# Side chains at the interface of a minibinder and a Legionella HIT domain-containing protein

The target was a HIT domain-containing protein from Legionella: MFCIDDQIKSSSFILGEWALSTVLLKNDASYPWFILVPRKMDIQEIYQLEKSERFLLIEEINQLSLLVSDYFKPDKLNIGALGNIVPQLHIHIVIRRKNDPLWPQGIWQSSMPSIPYPESELKSLLPTLGDLVRAYDKPQSLC

The starting design was a minibinder of 93 residues: GPEGERVYFRLLFAARSRARRAAQQDPDADYDELMELVEQSPEVQALLDEAAAVPDDDRAAADAQLDDLMERLERVLPPIVEAAARLGRRRKR

Folding the sequences together gives this model.
Amino acid sequence: MFCIDDQIKSSSFILGEWALSTVLLKNDASYPWFILVPRKMDIQEIYQLEKSERFLLIEEINQLSLLVSDYFKPDKLNIGALGNIVPQLHIHIVIRRKNDPLWPQGIWQSSMPSIPYPESELKSLLPTLGDLVRAYDKPQSLC
Amino acid sequence: GPEGERVYFRLLFAARSRARRAAQQDPDADYDELMELVEQSPEVQALLDEAAAVPDDDRAAADAQLDDLMERLERVLPPIVEAAARLGRRRKR
């Protein structure tokens, strides 16, 4: 059965389930940091997805980008799939601002540790982000 | 409500970003300590309270309030973060 890697699960919160991907918030309060995990067995690279799945993945990346940009208003999004530690395919979408600590550098190899969200913030933020993610759930890519 | 939450978190992430930058630039600073001191500041608390109270009924009005609150936050944060960093340096071991 498909399972999200334990390292992703233990370091993230599930916001919702889309047609292809599970949508997560990484537990790092330094940046609003989202992850898409396509629910496909034994997939490590985008080219291993079926053609229709690759199209759906790019649509889900686009829609998550729109949702989080409306909410957080980034100066830029950084979008990446690395996998050097956790090989299971997962796509990062990270809110960047010109005044964040690493600008203009990438955040992928920062030596700074993750800053967990306080529980009081999670009690508000997770339901709110979950509602945004679920509101998208029904439409097709061209709506 | 939802607009108040949105505005609140936008301010909170901005404050967090500045505290993280200060912690990165000062080897004696600790982010958790810096952010706690910043958050406890009366000036920052007042802005966060205003943000949380933003009404839900007019998105354009909420965005205008957000812009105002962000400008005010960016004016007060630098001295608060600097003061908090000085306290952290005096407590280093």
């Amino acid at each position: 059965m498909f399972c999200i890697d334990d390292q992703i699960k233990s370091s993230s919160f599930i916001l919702g389930e889309w047609a292809l991907s599970t949508v997560l918030l990484k537990n790092d309060a330094s940046y609003p940091w989202f992850i898409l995990v396509p629910r496909k067995m034994d997939i490590q690279e985008i080219y291993q997805l079926e053609k229709s799945e690759r199209f759906l993945l790019i649509e889900e990346i686009n829609q998550l980008s729109l949702l989080v940009s409306d909410y957080f208003k980034p100066d830029k999004l950084n979008i990446g799939a690395l996998g050097n530690i956790v090989p299971q395919l997962h796509i990062h979408i990270v809110i960047r601002r010109k005044n964040d600590p690493l600008w203009p550098q990438g955040i992928w190899q920062s030596s700074m540790p993750s800053i967990p969200y306080p529980e009081s913030e999670l009690k508000s933020l997770l339901p709110t982000l979950g509602d945004l993610v679920r509101a998208y759930d029904k439409p097709q890519s061209l709506c | 409500g939802p607009e108040g939450e949105r505005v609140y978190f936008r301010l909170l992430f901005a404050a967090r970003s500045r505290a993280r930058r200060a912690a990165q630039q000062d080897p004696d600073a600790d982010y958790d300590e810096l952010m706690e001191l910043v958050e406890q500041s009366p000036e920052v608390q007042a802005l966060l309270d205003e943000a949380a109270a933003v009404p839900d009924d007019d998105r354009a009005a909420a965005d205008a309030q957000l812009d105002d609150l962000m400008e005010r936050l960016e004016r007060v944060l630098p001295p608060i973060v600097e003061a908090a960093a000085r306290l952290g340096r005096r407590r280093k071991r």

Let's get our bearings. Much of the site lay on target loops, around Ala29 to Pro32, Arg97 to Trp103 and Met112 to Tyr117. Target helices supplied Asp70, Tyr71 and Phe72, along with a surface running from Glu121 to Thr128. The binder laid its first helix across this site, with some support from its second and fourth.

All the structures here were predicted, and the changes in binding were computed from them, not measured. Each design made one edit to the best sequence so far, which we'll call the baseline.

## Phe13→Asp

We begin on the binder's first helix, where Phe13 nestled among the target's Ala29, Tyr31, Pro32, Phe72 and Tyr117. With aspartate in its place, predicted binding was far weaker, and the baseline stood. No reliable bound structure emerged, but a small, charged side chain was probably a poor match for such nonpolar surroundings.

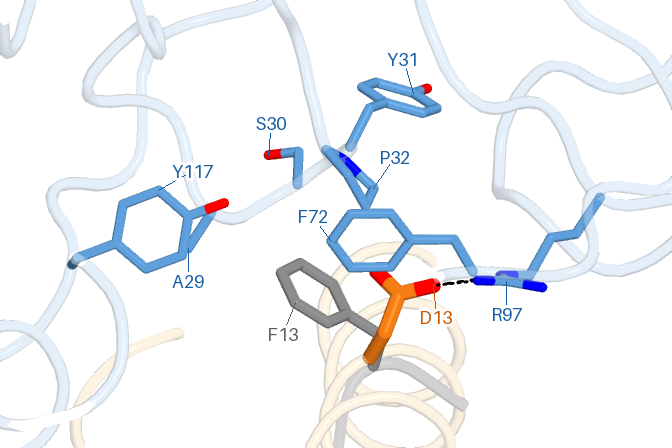
Phe13→Asp, with the old side chain in gray, the new one in orange, and target residues including Pro32, Phe72 and Tyr117 in blue. These views use one predicted model apiece and draw its polar contacts as dashes; only those that persist from model to model count as bonds in the text.

## Arg21→Asp

Two turns along, the binder's Arg21 hydrogen-bonded to the backbone of target Asp100 and rested against Pro101. Changing it to aspartate was predicted to be deleterious, and the edit was dropped. The complex could not be modelled with confidence. Aspartate has neither arginine's reach nor its hydrogen-bond donors, which may explain the loss.

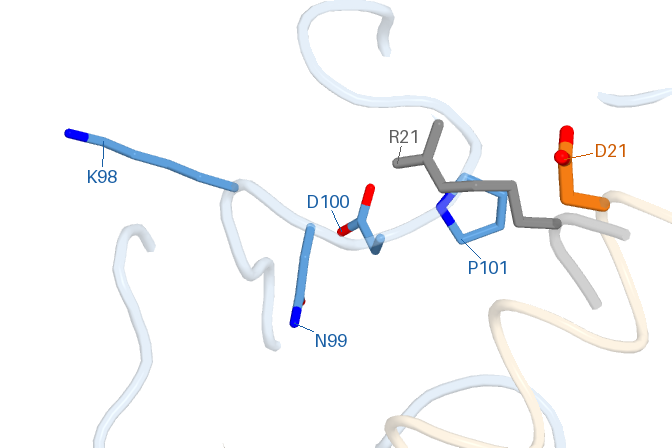
Arg21→Asp beside the target's Lys98, Asn99, Asp100 and Pro101.

## Gln24→Lys

The binder's Gln24, which only grazed the target's Pro101, Leu102 and Met112, became lysine. This design was predicted to bind better and became the baseline. Lys24 settled against those same residues, so its long hydrocarbon stem plausibly covered the nonpolar patch more fully. Elsewhere, the binder's Arg6, Arg10 and Arg16 gained hydrogen bonds involving backbone atoms, while its Arg20 and Tyr31 lost some packing.

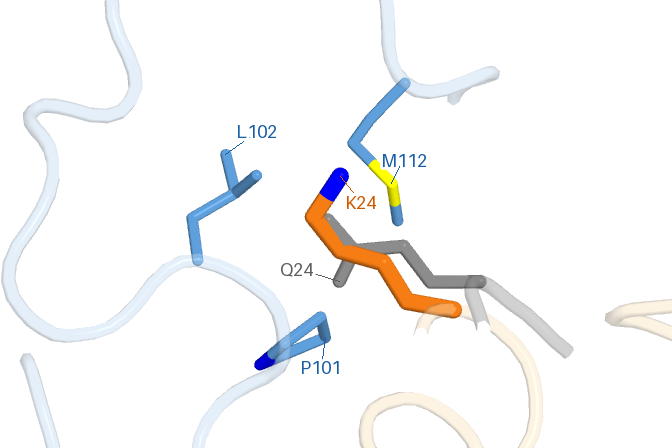
Gln24→Lys with the target's Pro101, Leu102 and Met112.

## Arg21→Pro

In the new baseline, binder Arg21 lay along the target's Asn99, Asp100 and Pro101 and hydrogen-bonded to the backbones of Asp100 and Trp103. Proline here gave much lower predicted affinity and was set aside. There was no trustworthy pose to inspect. Proline cannot donate those bonds, and it may also have distorted the binder's first helix.

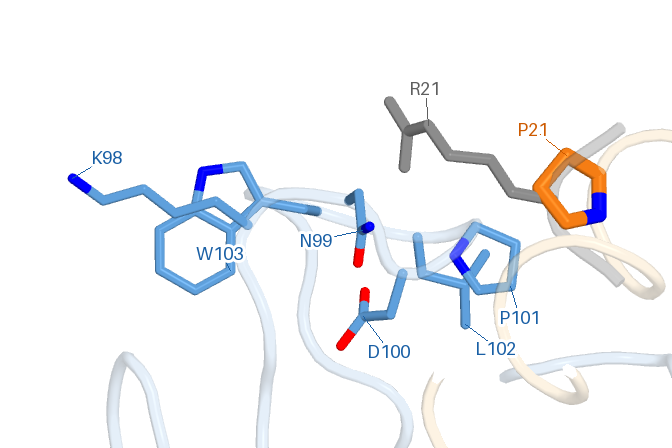
Arg21→Pro and the target stretch from Lys98 to Trp103.

## Gln40→Arg

Over on the binder's second helix, arginine replaced Gln40, which had no lasting contact with the target. The edit was predicted to be neutral, so glutamine stayed. Arg40 found no consistent partner either, and the position was presumably too far from the target for the added charge to matter.

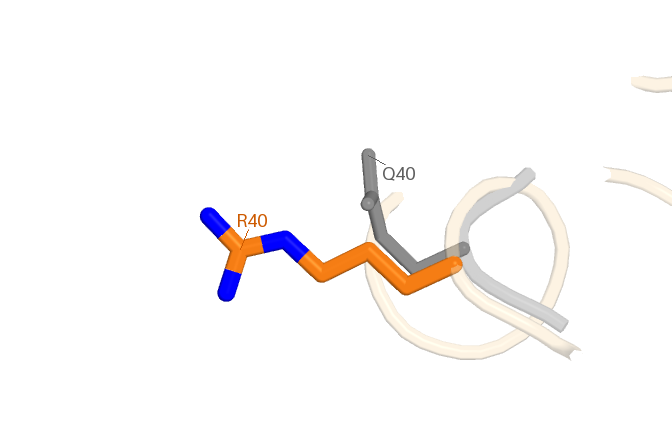
Gln40→Arg, with no target residue near enough to be drawn.

## Arg21→Asn

Now take asparagine in place of binder Arg21, with its bonds to the backbones of target Asp100 and Trp103. The design was predicted to bind far worse and was not kept. Asn21 still touched Pro101 but made neither bond, and the binder's Lys24 traded packing on target Leu102 for a bond to the Pro101 backbone. Together with aspartate and proline, this suggested that the loop called for a donor with a long reach.

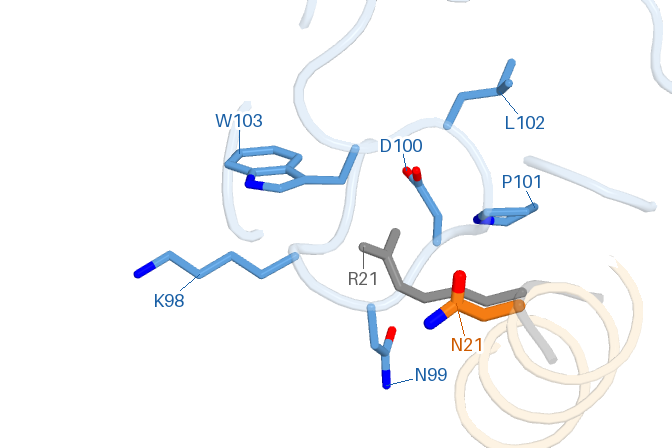
Arg21→Asn near the target's Asn99, Asp100, Pro101 and Trp103.

## Arg6→Lys

The binder's Arg6 leaned on target Tyr71 and shared a backbone hydrogen bond with it. When lysine took over, predicted binding was weaker, and the baseline held. Lys6 kept the packing without the bond. That bond had also vanished with Gln40→Arg at no evident cost, so perhaps the real difference was how well arginine's flat guanidinium group suited an aromatic neighbor.

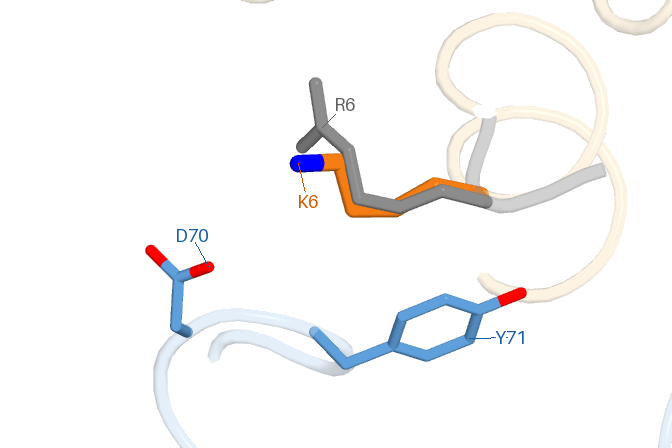
Arg6→Lys next to the target's Asp70 and Tyr71.

## Arg59→Glu

From the binder's fourth helix, Arg59 formed a salt bridge with target Asp70. Reversing its charge with glutamate was predicted to be strongly deleterious, so arginine remained. Glu59 made no stable contact, probably because one carboxylate repels another. The binder's Arg10 also shifted, losing its bond to the Asp70 backbone and approaching the target's positively charged Arg97.

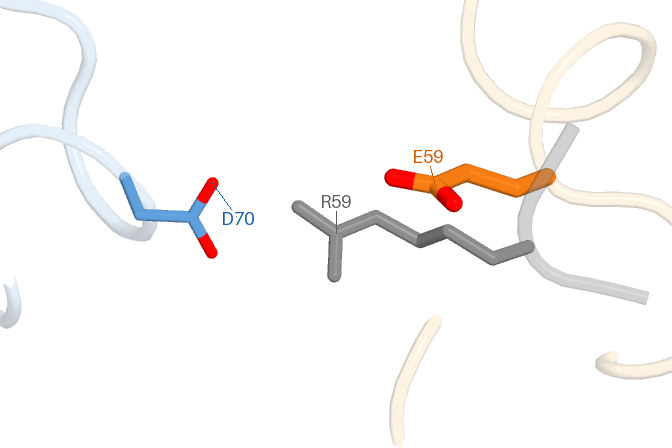
Arg59→Glu and the target's Asp70.

## Arg16→Met

Binder Arg16 sat against target Ala29, hydrogen-bonded to its backbone and formed a salt bridge with Glu121. With methionine there, predicted affinity was far lower, and the edit was discarded. The binder could not be placed with any certainty. Methionine is long and flexible but has no charge or side-chain donor, so the missing polar tip was the likely cause.

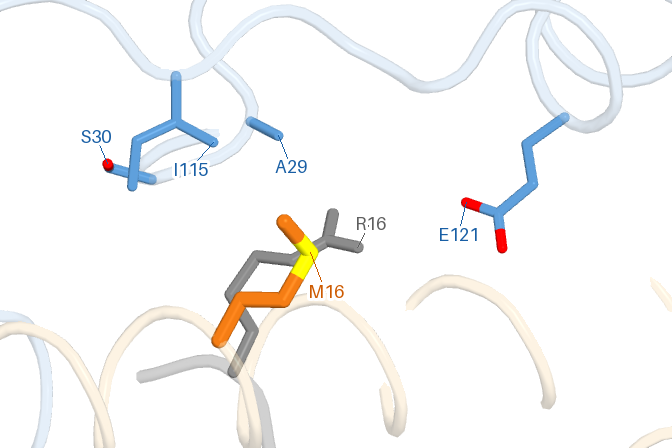
Arg16→Met among the target's Ala29, Ser30, Ile115 and Glu121.

## Arg59→Lys

Back at the salt bridge to target Asp70, the binder's Arg59 became lysine. This design was predicted to bind worse, leaving the baseline as it was. Lys59 only brushed Asp70. The penalty was smaller than with glutamate, which suggested that positive charge helped but that arginine's longer, forked tip was needed to hold the bridge.

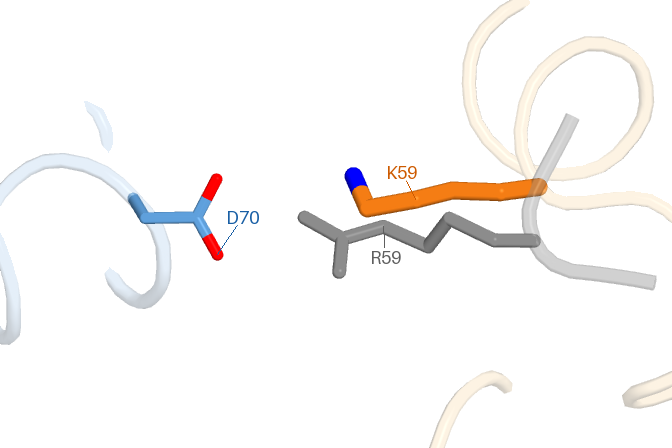
Arg59→Lys and the target's Asp70.

## Lys24→Tyr

Tyrosine was then tried in place of binder Lys24, which lay across the target's Pro101, Leu102 and Met112. Predicted binding was much weaker, and lysine was retained. Tyr24 met Leu102 and Met112 but left Pro101, and far down the helix, binder Arg10 lost its bonds to the backbones of target Asp70 and Tyr71. A rigid ring may have nudged the helix where a flexible chain could adapt.

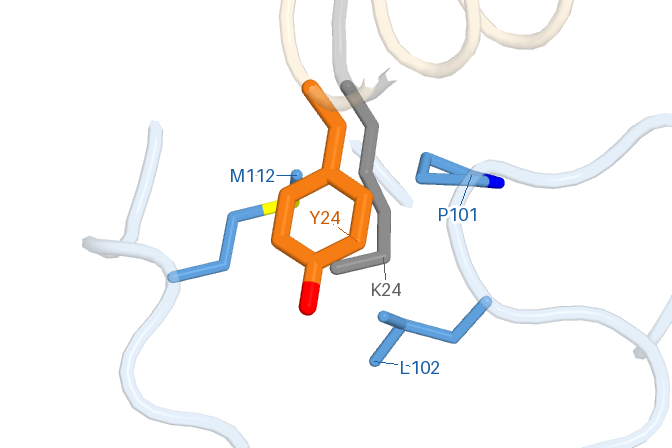
Lys24→Tyr with the target's Pro101, Leu102 and Met112.

## Arg20→Lys

The binder's Arg20 hydrogen-bonded to target Ser30 and the backbone of Pro113, and pressed against Pro101 and Ile115. Swapping in lysine made predicted affinity far lower, and the swap was rejected. Yet Lys20 kept all those partners and added packing against Ser30 and Met112, so the local contacts don't explain the result. Binder Arg10 again lost its bonds to target Asp70 and Tyr71, hinting at a wider shift.

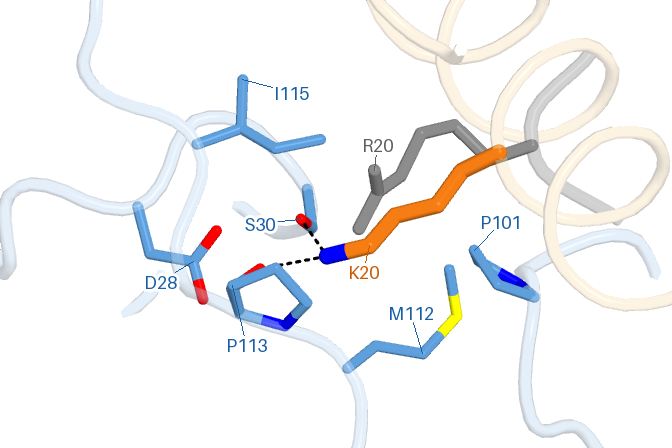
Arg20→Lys amid the target's Ser30, Pro101, Met112, Pro113 and Ile115.

## Phe13→Ile

We return to binder Phe13, surrounded by the target's Ala29, Tyr31, Pro32, Phe72 and Tyr117, and this time replaced by isoleucine. The edit was predicted to be highly deleterious and went no further. Ile13 reached only Pro32 and Phe72. Being hydrophobic was apparently not enough, since a shorter, branched side chain could not span the pocket as the ring had.

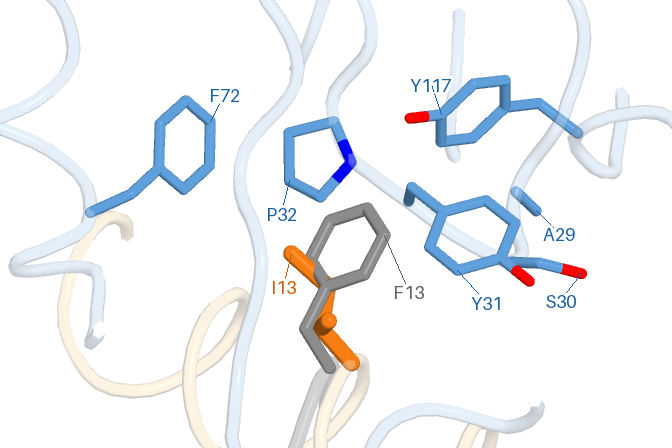
Phe13→Ile among the target's Ala29, Tyr31, Pro32, Phe72 and Tyr117.

## Arg10→Asn

Binder Arg10 bonded to the backbones of target Asp70 and Tyr71 and lay against Phe72 and Lys73. With asparagine instead, predicted binding was stronger, and Asn10 joined Lys24 in the baseline. It kept the Tyr71 bond and the Phe72 contact. Meanwhile, binder Asp63 gained a salt bridge with target Lys73, and binder Arg59 bonded to the Asp70 backbone, although it too came near Lys73. Removing a bulky positive side chain may have freed that lysine to pair with an acid on the binder.

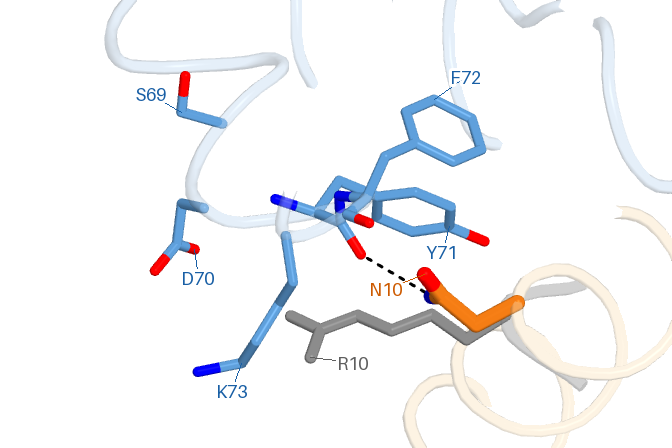
Arg10→Asn beside the target's Asp70, Tyr71, Phe72 and Lys73.

## Phe13→Tyr

Tyrosine added a hydroxyl to the ring of binder Phe13, in the pocket lined by target Ala29, Tyr31, Pro32, Phe72 and Tyr117. Predicted affinity was about the same, and phenylalanine stayed. Tyr13 kept most of the packing, lost Ala29 and hydrogen-bonded to Tyr117. The ring seemed to be what counted, with the hydroxyl's gains and costs roughly cancelling.

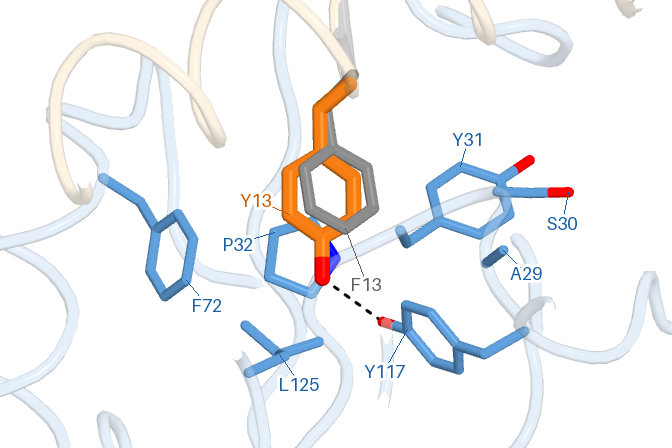
Phe13→Tyr with the target's Tyr31, Pro32, Phe72 and Tyr117.

## Glu5→Tyr

Near the start of the first helix, binder Glu5 touched and hydrogen-bonded to the target's Ser124 and Thr128. A tyrosine there was predicted to be neutral and was not adopted. Tyr5 simply rested on Ser124. Hydrogen bonds at the rim of an interface compete with water, so these may have been worth little.

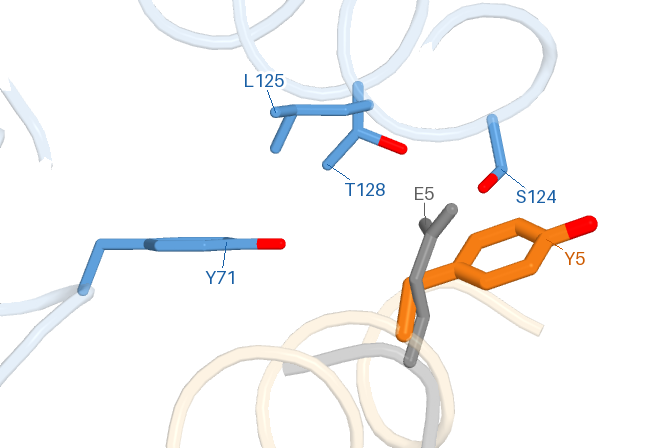
Glu5→Tyr near the target's Tyr71, Ser124, Leu125 and Thr128.

## Ser17→Gln

The binder's Ser17, in contact with target Asn99 and Asp100, was changed to glutamine. Predicted affinity was higher, and this design became the baseline. Gln17 hydrogen-bonded to the backbone of target Ser30 while lying against Asp100 and Pro101, and binder Phe13 picked up a contact with Ser30 as well. The longer side chain probably helped by bridging two target loops.

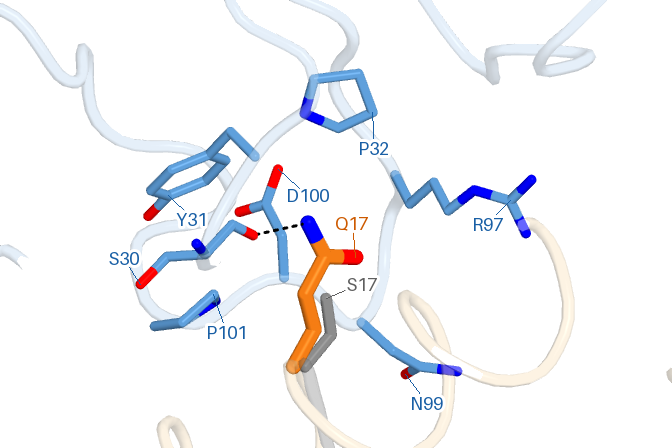
Ser17→Gln with the target's Ser30, Asn99, Asp100 and Pro101.

## Ala14→Asp

Aspartate next replaced binder Ala14, which had only a glancing contact with target Arg97. The design was predicted to bind about as well as the baseline, which kept its alanine. Asp14 merely skimmed Arg97 and Asn99 and formed no salt bridge. A nearby opposite charge apparently offered little without the geometry to pair with it.

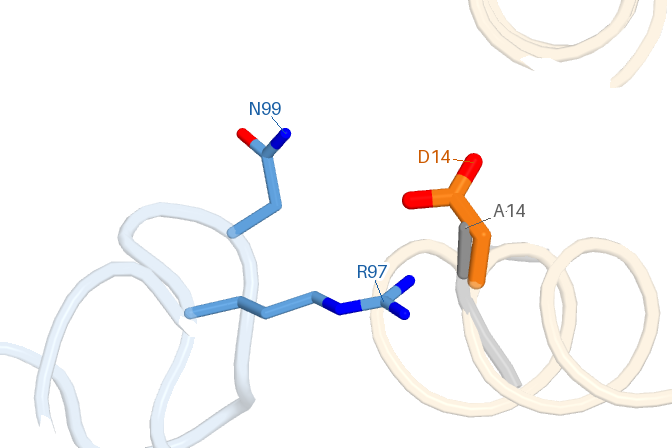
Ala14→Asp near the target's Arg97 and Asn99.

## Phe13→Asp on the Gln17 baseline

By now, binder Phe13 touched target Ser30 as well as Ala29, Tyr31, Pro32, Phe72 and Tyr117. Aspartate in this setting was predicted to bind far worse, and the baseline was unchanged. This time there was a structure to read: Asp13 formed a salt bridge with target Arg97 but retained only Pro32 from the pocket. The new charge pair evidently could not repay the loss of aromatic packing.

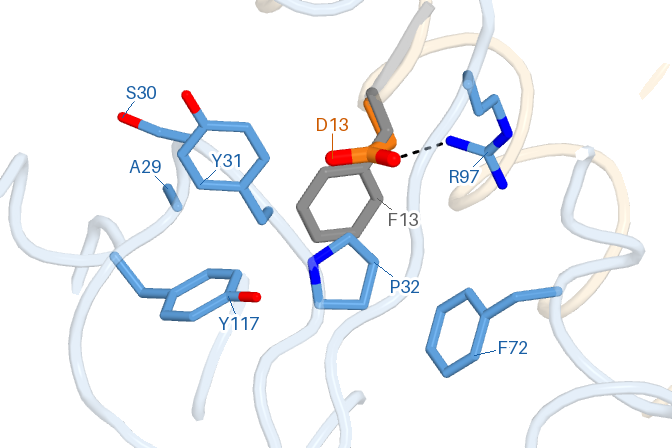
Phe13→Asp with the target's Pro32, Phe72, Arg97 and Tyr117.

## Arg10→Asn + Ser17→Gln + Gln24→Lys

The best design of the series carried Arg10→Asn + Ser17→Gln + Gln24→Lys. Its predicted binding was far stronger than that of the starting design, and its interface was modelled with confidence.

Its sequence was: GPEGERVYFNLLFAARQRARRAAKQDPDADYDELMELVEQSPEVQALLDEAAAVPDDDRAAADAQLDDLMERLERVLPPIVEAAARLGRRRKR

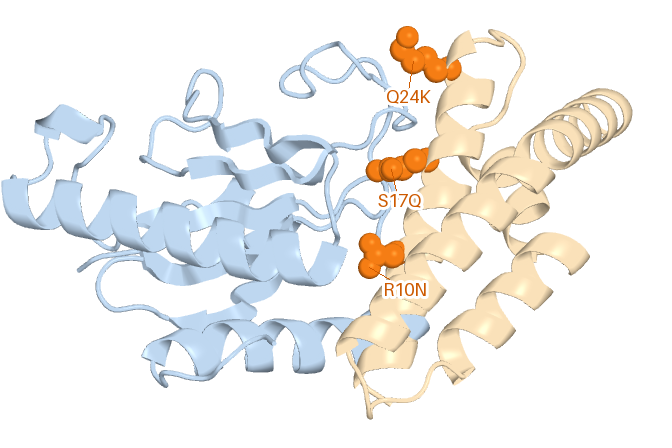
The whole final complex, with the target in pale blue, the binder in pale orange and the side chains that differ from the start as orange spheres.

So what did this target want from a binder? The predictions favored a helix anchored by an aromatic ring at binder position 13, either phenylalanine or tyrosine, in the pocket around target Pro32, Phe72 and Tyr117. They also favored binder arginines: at 16 for target Ala29 and Glu121, at 20 for Ser30 and Pro113, at 21 for the backbones of Asp100 and Trp103, at 6 against Tyr71, and at 59 for Asp70.

Around that core, the predictions preferred a compact, neutral asparagine at binder position 10, near the target's Lys73 and Arg97, a glutamine at 17 long enough to span two loops, and a flexible lysine at 24 against target Leu102 and Met112. Binder positions 5, 14 and 40 each tolerated the one alternative tried.

The predictions argued against aspartate or isoleucine at binder position 13, methionine at 16, short side chains or proline at 21, tyrosine at 24 and a negative charge at 59. Even lysine fell short of arginine at 6, 20 and 59, which suggested that on this surface a side chain's reach and shape mattered alongside its charge.